Side-chain choices for a nanobody against a DUF371 protein

A binder at this site has to cover exposed hydrophobic side chains while accommodating the charged and polar groups that lie among them. Covering a greasy surface is generally favorable, but taking water away from a polar group is costly unless the binder supplies a new partner. The target is a DUF371 domain-containing protein from Methanobacteriales, and the binder is a nanobody, a single antibody variable domain. All structures and effects on binding described here come from computation, and none has been measured.

The target sequence is: MNFKIKAKGHKNVLSLHKSTFEITKDKDLSLSGDCIIGLDIDKCMLDFPKEFKEKLANDETIVTVKLKSPNAYDEIVGYGHHDLTLDHPTDIVCRKSDFICSRTLMIKSDKAAIDLNRDLIEDLANGESLDVEIILS

The starting nanobody sequence is: ELQLVESGGGLVQAGGSLTVSCAASGRPIPPFYMGWSRQAPGKERELVAVIKRGGSTSYADTVKGRFTISRDNAKNTLYLQMNSLKPEDTAMYYCAALYLRGPAYLYWGQGTQVTVSG

Structure prediction before any mutation:
Amino acid sequence: MNFKIKAKGHKNVLSLHKSTFEITKDKDLSLSGDCIIGLDIDKCMLDFPKEFKEKLANDETIVTVKLKSPNAYDEIVGYGHHDLTLDHPTDIVCRKSDFICSRTLMIKSDKAAIDLNRDLIEDLANGESLDVEIILS
Amino acid sequence: ELQLVESGGGLVQAGGSLTVSCAASGRPIPPFYMGWSRQAPGKERELVAVIKRGGSTSYADTVKGRFTISRDNAKNTLYLQMNSLKPEDTAMYYCAALYLRGPAYLYWGQGTQVTVSG
């Protein structure tokens, strides 16, 4: 079961946050937003099919996030959780911790923004496209 | 290993100008994104300016139009020209270097104090 999202980079993408990474519908990014790697997303949590939300809201679900830019790729693994609300209208956040809020897609992520492939981040910092695929298993 | 040493801080009147410098040693700076962060007492550290390897720049909204970051790769030195200074610009200013190959690594200097009096 998968879900695909298209995003755009931004000149201010630094990807230095130690505990999270985020994609958002917002079109602008200040230097203080060091978890945000993708902007202007075409689909958000509200666009998840019902069966996708049900699978994701389960403690045993393994979540794989695949990130692809023109010149690079990364893969991040985490877990679903039964308390995920999956109803945020703009933001999707992956967390190394087990903290859950309305923005949380997955917890216990093996990578945060700072851990991502820096060739990928350089593409995004140049405003290049980002393809996001969320895979549930 | 890369070492960063800031200088040029001091006391300046509101509306005045000041240039701070960052001398890098141990490694050449061209492969790095360079930047300036600042920390006021009781506040979190804030990244205010970045210059990328290709020379493009970005600024925090709070300093845009007043601050100019530049680098001199031949002198291995980073600069921050600060104009139209305000009391809220009072902070310790830190030079930063971000190495963007492999896992990200962030180098910091020890800081230089800038104090803007009204």

Residues are numbered sequentially along each chain, without an antibody numbering scheme. The target site has a loop portion, comprising Lys11, Asn12, Val13, Leu14, Leu16 and Leu31, and a helical portion, comprising Ile114, Arg118, Ile121, Glu122 and Ala125. The nanobody meets it with its binding loops, CDR1, CDR2 and CDR3, and with framework residue Leu47. Each variant is made from the best design so far, called the current lead, and compared with it.

The first replacement is Tyr33Trp in CDR1, where the starting tyrosine only grazes target Glu122 and Ala125. The variant is predicted to bind better and becomes the current lead. Tryptophan rests against target Leu14 and Ala125, which suggests that its larger ring system spans the loop and helical portions of the site more fully than tyrosine does.

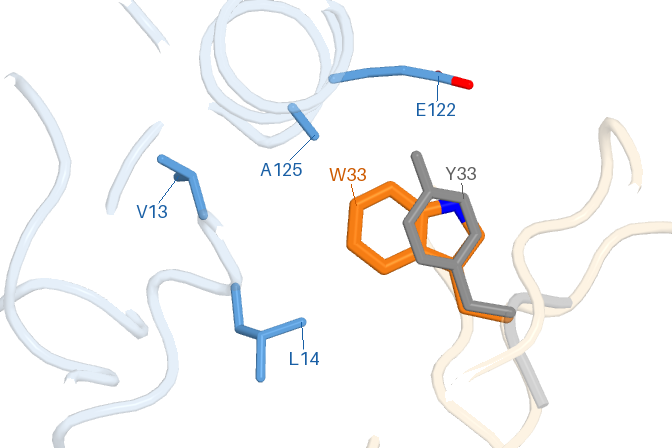
Tyr33Trp is shown with the old side chain in gray, the new one in orange, and target Val13, Leu14, Glu122 and Ala125 in blue. Throughout, dashed lines are the polar contacts of just the one model drawn; a bond that most other predictions lack is treated as absent in the text.

Lys52Asn changes a CDR2 lysine that hydrogen bonds to the target backbone at Lys11 and Ala125. This replacement is expected to reduce affinity, so the lysine stays. The variant cannot be placed reliably on the target, leaving its contacts unknown. Asparagine can also donate hydrogen bonds, but it is neutral and probably too short to link the same backbone groups.

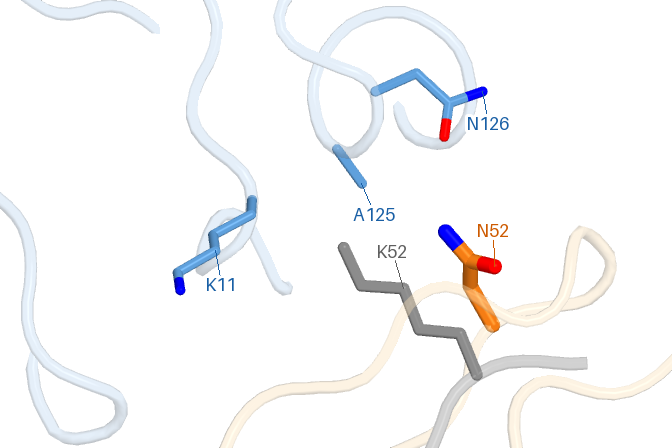
Lys52Asn is shown beside target Lys11, Ala125 and Asn126.

Trp33Met puts a flexible hydrophobic chain in place of the ring that lies against target Leu14 and Ala125. The variant is predicted to bind worse and is set aside. Methionine keeps the contact with Leu14 but loses Ala125, so hydrophobic character alone appears insufficient without the breadth of tryptophan.

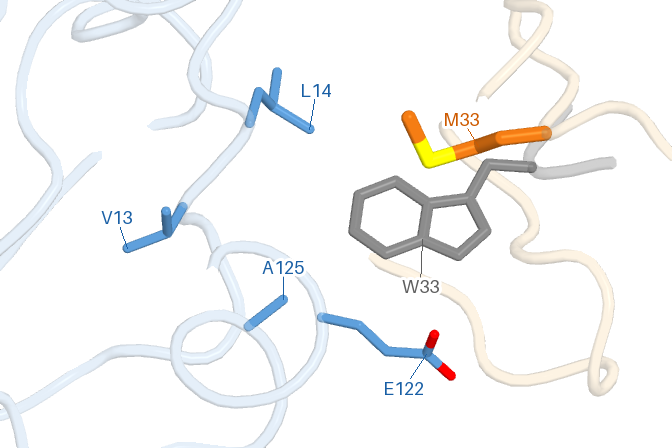
Trp33Met is shown with target Val13, Leu14, Glu122 and Ala125.

Trp33Leu/Arg53Asn alters the same tryptophan, with its Leu14 and Ala125 contacts, together with a CDR2 arginine that forms a salt bridge to target Glu122. The pair is predicted to be harmful, and neither replacement is kept. No dependable model of the complex emerges. A smaller hydrophobic surface and the loss of a charge pair are both plausible costs, but this variant cannot separate them.

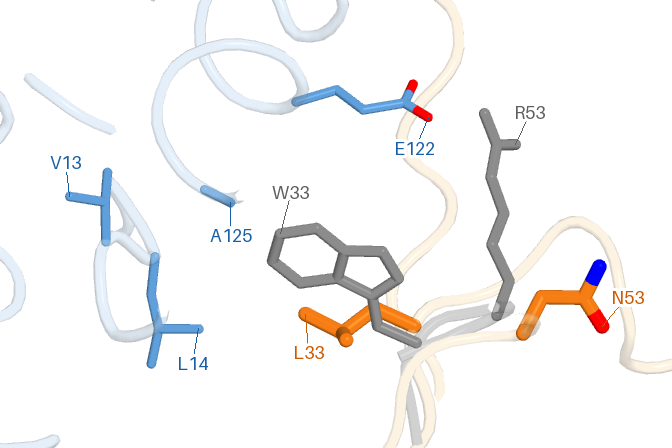
Trp33Leu/Arg53Asn is shown near target Val13, Leu14, Glu122 and Ala125.

In CDR3, Leu98Tyr replaces a leucine that sits against target Leu16. The change is expected to reduce affinity, and Leu98 remains. Tyrosine still contacts Leu16, while nanobody Val50 shifts from target Leu31 to Leu14. That shift suggests that the bulkier ring changes how the nanobody is seated, with consequences beyond its immediate neighbors.

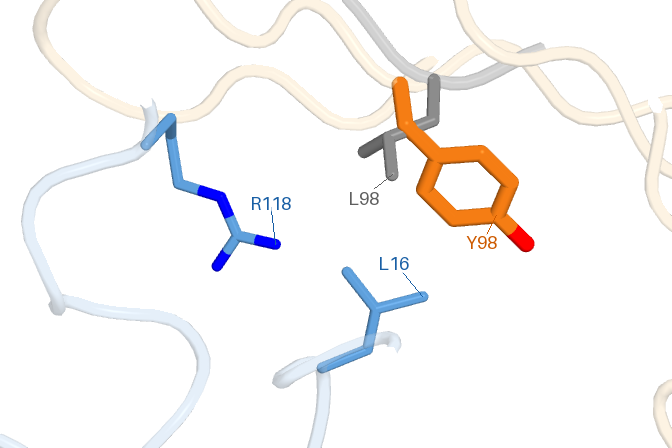
Leu98Tyr is shown with target Leu16 and Arg118.

Lys52Phe substitutes an aromatic ring for the lysine that bonds to the backbone of target Lys11 and Ala125. This variant is predicted to bind far worse and is dropped. Its position on the target is uncertain, but the phenylalanine side chain cannot donate those hydrogen bonds. Taken with the asparagine result, this points to a need for a long side chain with a positively charged donor at its tip.

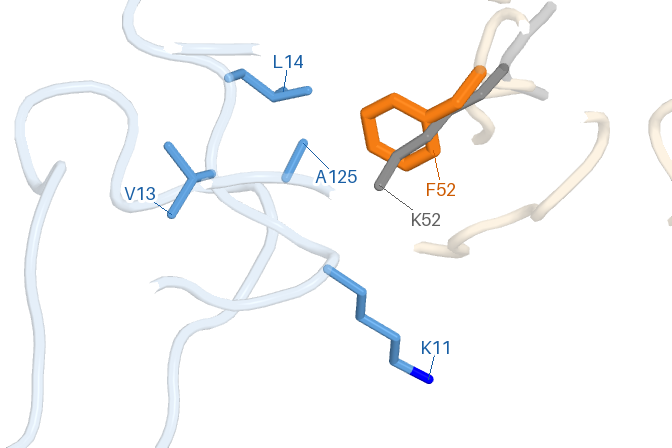
Lys52Phe is shown among target Lys11, Val13, Leu14 and Ala125.

Leu100Met changes a CDR3 leucine that, in the current lead, makes only glancing contact with target Arg118. The replacement is expected to enhance affinity greatly and is carried forward. Methionine settles against Arg118. Although arginine is charged, its hydrocarbon stem and flat end group offer surfaces for close contact, and an unbranched, flexible methionine probably follows them better than leucine can.

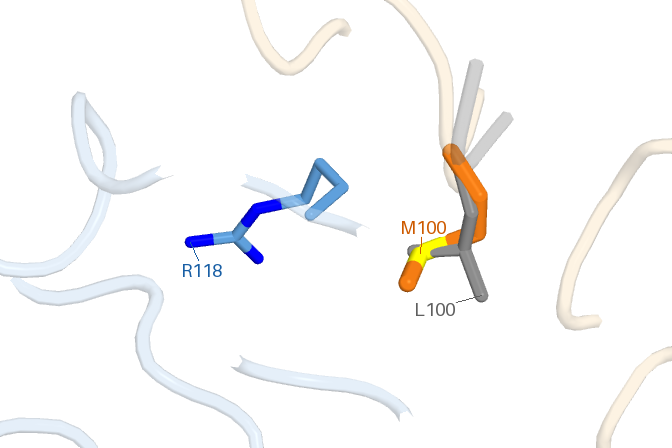
Leu100Met is shown next to target Arg118.

Ser58Arg replaces a small CDR2 residue that hydrogen bonds to target Asn12 and touches Leu31. It is predicted to be very harmful, so serine is retained. Arginine keeps both interactions and also lies along target Lys11, hydrogen bonding to its backbone. The added contacts do not explain the loss. Possible costs include fitting a long chain into a small space and bringing a positive charge close to Lys11.

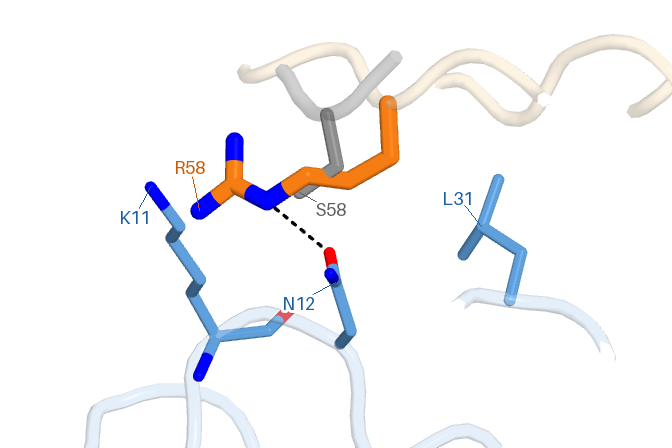
Ser58Arg is shown with target Lys11, Asn12 and Leu31.

Pro30Ser/Arg101Lys changes a CDR1 proline with no consistent target contact and a CDR3 arginine that just brushes target Arg118. The variant is predicted to bind better, and both replacements enter the current lead. Ser30 still has no lasting contact, and Lys101 is as marginal as the arginine was, so the contacts offer no explanation. Altered loop behavior is possible, but neither replacement can be credited individually.

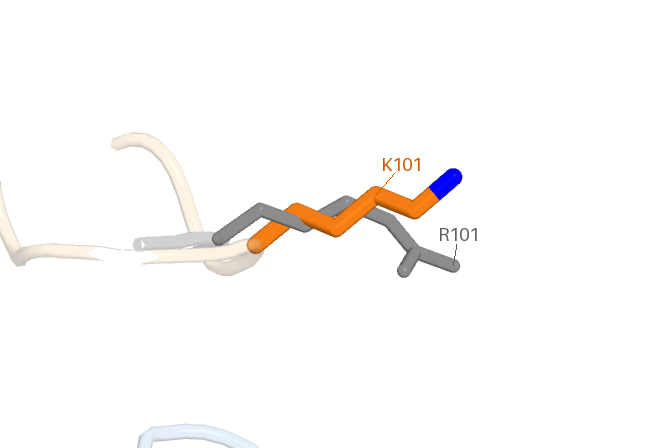
The Arg101Lys replacement is shown, with no target residue close enough to be drawn.

Tyr99Ser removes a large ring from CDR3 at a position that scarcely reaches target Arg118. This is predicted to be helpful, and Ser99 is kept. Serine has the same faint contact, so no new interaction accounts for the gain. A small polar residue may simply suit the bound shape of the loop better.

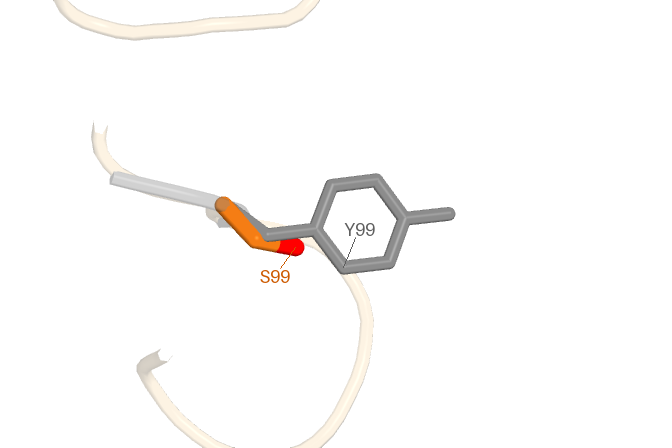
Tyr99Ser is shown without target residues, none being near enough to draw.

Ser58Asn puts a somewhat larger neutral side chain where serine bonds to target Asn12 and rests against Leu31. The variant is predicted to bind far worse, leaving the current lead unchanged. Asparagine preserves both local interactions, but nanobody Met100 loses a contact that it makes with target Glu122 in the current lead. Even modest extra bulk at position 58 may therefore disturb the fit elsewhere, and positive charge is unlikely to be the only difficulty at this position.

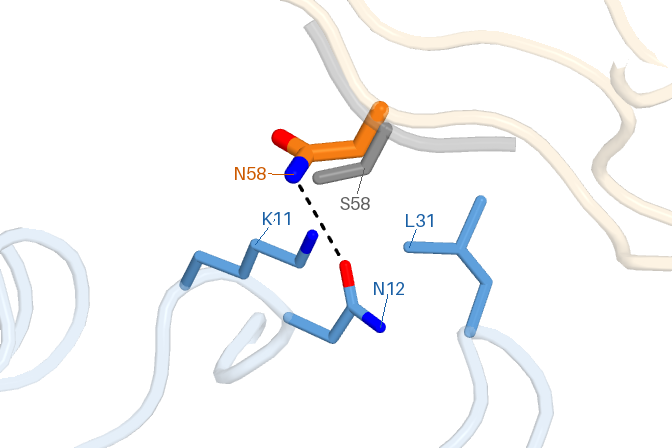
Ser58Asn is shown beside target Lys11, Asn12 and Leu31.

Ser58Glu introduces a negative charge at the same serine, the partner of target Asn12 and Leu31. It is expected to reduce affinity and is not adopted. Glutamate contacts target Lys11, Asn12 and Leu31 and forms a salt bridge with Lys11, but the hydrogen bond to Asn12 disappears. The favorable charge may explain why the penalty is milder than for arginine or asparagine. All of them are larger than serine, however, which makes size the likeliest shared problem.

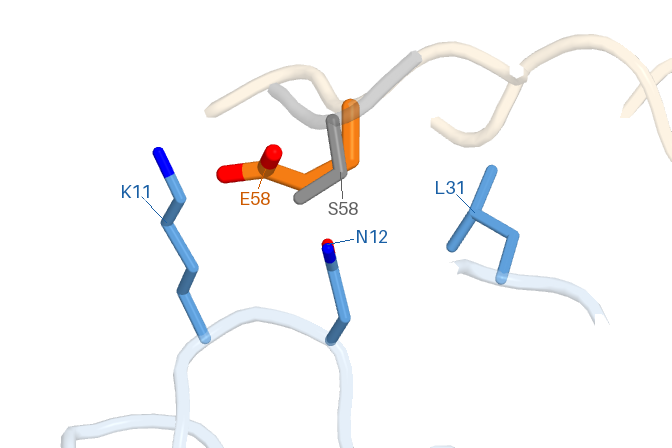
Ser58Glu is shown near target Lys11, Asn12 and Leu31.

Tyr59Phe removes the hydroxyl from a CDR2 tyrosine that only skims target Leu31. The replacement is predicted to be harmless, with no clear benefit, so Tyr59 stays. Phenylalanine makes the same slight contact, suggesting that the hydroxyl contributes little to the interface.

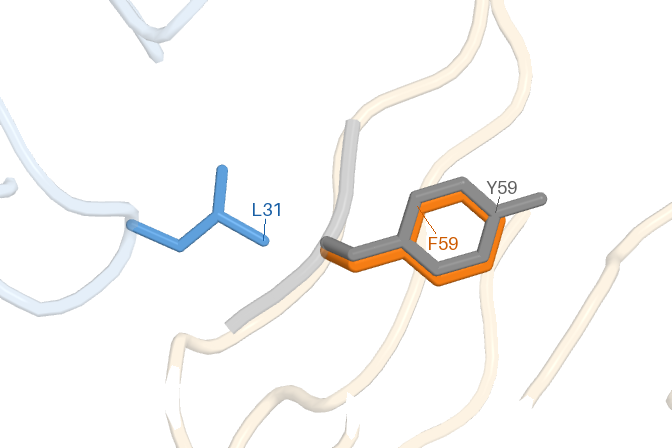
Tyr59Phe is shown with target Leu31.

Met100Tyr exchanges the methionine lying against target Arg118 and Glu122 for an aromatic residue. This is expected to reduce affinity sharply, and methionine is retained. Tyrosine loses Glu122 and hardly meets Arg118. New hydrogen bonds appear elsewhere, from nanobody Trp33 to target Glu122 and between the backbones of nanobody Ala104 and target Ile114, but they evidently do not compensate. Like the branched leucine, the rigid ring seems less able than methionine to conform to this helical surface.

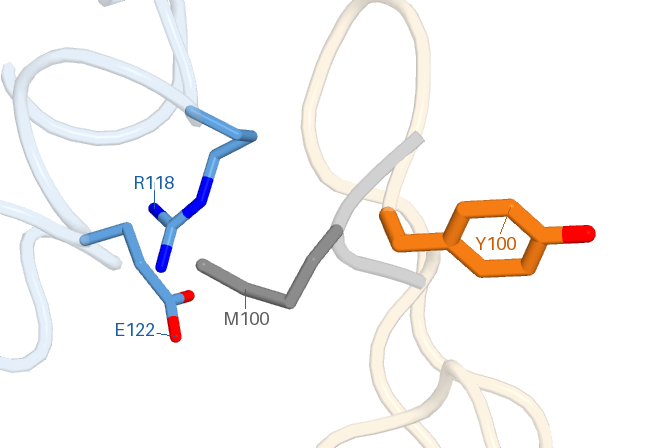
Met100Tyr is shown beside target Arg118 and Glu122.

Arg53His replaces the arginine that forms a salt bridge with target Glu122. The variant is predicted to bind about as well as the current lead, which keeps Arg53. Histidine hydrogen bonds to Glu122, while nanobody Trp33 loses its contact with that residue. A suitable polar partner for the glutamate thus appears sufficient here, even without a full positive charge.

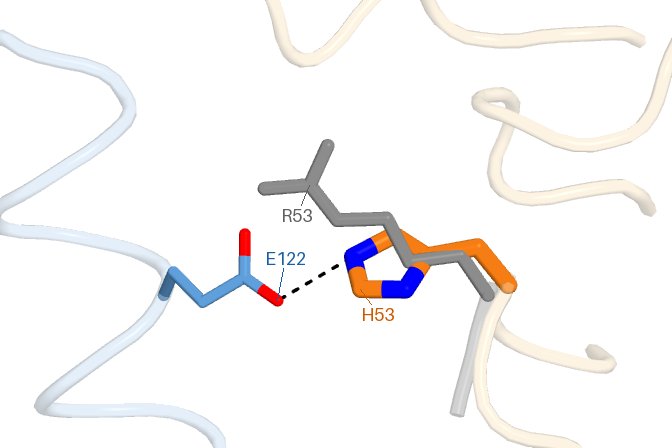
Arg53His is shown next to target Glu122.

Trp33Tyr restores the starting residue at a position where tryptophan now covers target Leu14, Glu122 and Ala125. The reversal is predicted to be harmful, so Trp33 remains. Tyrosine touches Leu14 and hydrogen bonds to Glu122, but it no longer rests against Ala125. In agreement with the earlier comparisons at this position, broad coverage seems to be worth more than an added polar interaction.

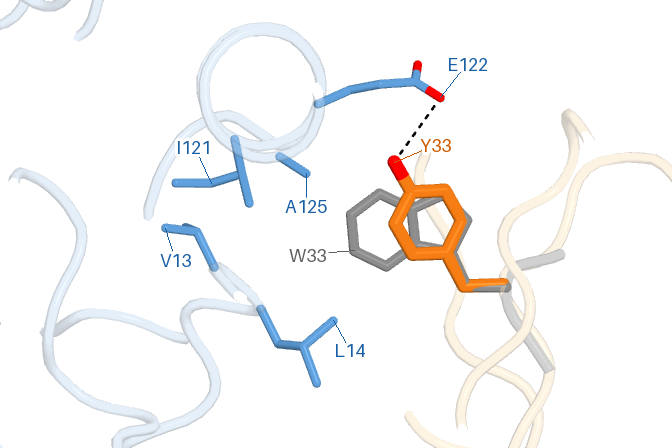
Trp33Tyr is shown among target Val13, Leu14, Ile121, Glu122 and Ala125.

Ser99Gly removes the side chain of a CDR3 serine that has only marginal contact with target Arg118. The variant is predicted to bind worse, and serine stays. Glycine is equally peripheral, although backbone hydrogen bonds form between nanobody Gly102 and target Arg118 and between nanobody Ala104 and target Ile114. These gains leave the result unexplained. Glycine may make the free loop more flexible and costlier to order, whereas serine could avoid both that freedom and the bulk of tyrosine.

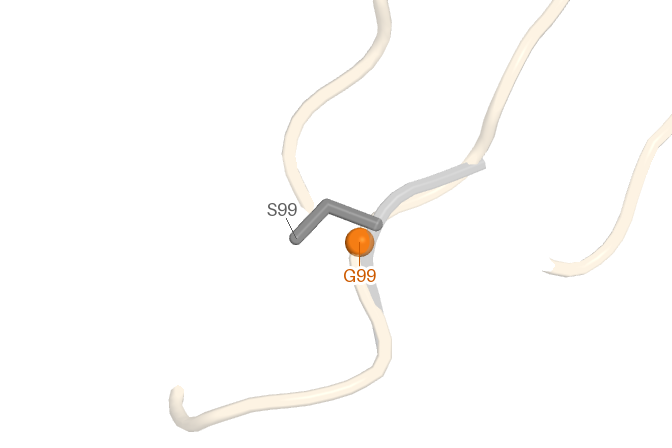
Ser99Gly is shown, with no target residue near enough to appear.

The best design overall carries Pro30Ser/Tyr33Trp/Tyr99Ser/Leu100Met/Arg101Lys. It is predicted to bind far better than the starting nanobody, and its interface is modelled with confidence.

Its sequence is: ELQLVESGGGLVQAGGSLTVSCAASGRPISPFWMGWSRQAPGKERELVAVIKRGGSTSYADTVKGRFTISRDNAKNTLYLQMNSLKPEDTAMYYCAALSMKGPAYLYWGQGTQVTVSG

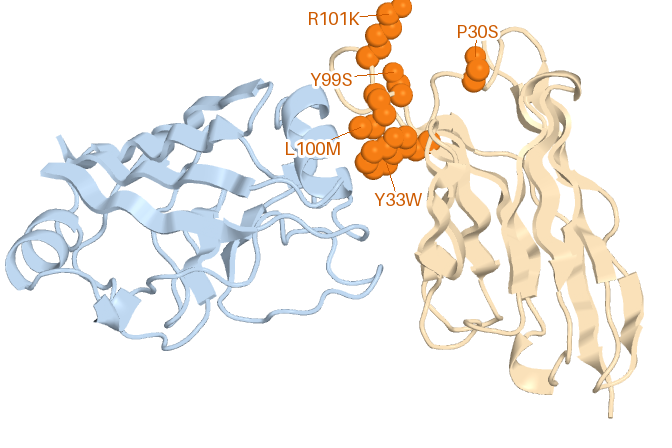
The whole final complex is shown with the target in pale blue, the nanobody in pale orange, and the side chains that differ from the start as orange spheres.

For this target, the predictions favor a binder with well-fitted hydrophobic side chains at positions 33 and 100. Tryptophan at 33 spans target Leu14, Glu122 and Ala125, and flexible methionine at 100 lies along Arg118 and Glu122. Around them, nanobody Leu47 and Val50 cover target Leu31 and Ala104 meets Ile114 and Arg118, although these positions are not varied. At position 98, leucine is preferred to tyrosine against target Leu16.

Among the polar positions, the predictions favor lysine at 52 to reach the target backbone at Lys11 and Ala125, a small serine at 58 to bond with Asn12, and either arginine or histidine at 53 to partner Glu122. Serine is also preferred at 99, despite its minimal contact. They disfavor smaller side chains at 33, asparagine or phenylalanine at 52, larger side chains at 58, tyrosine or glycine at 99, and leucine or tyrosine at 100. Extra hydrogen bonds or salt bridges are not expected to enhance affinity when the side chain that brings them fits the site poorly.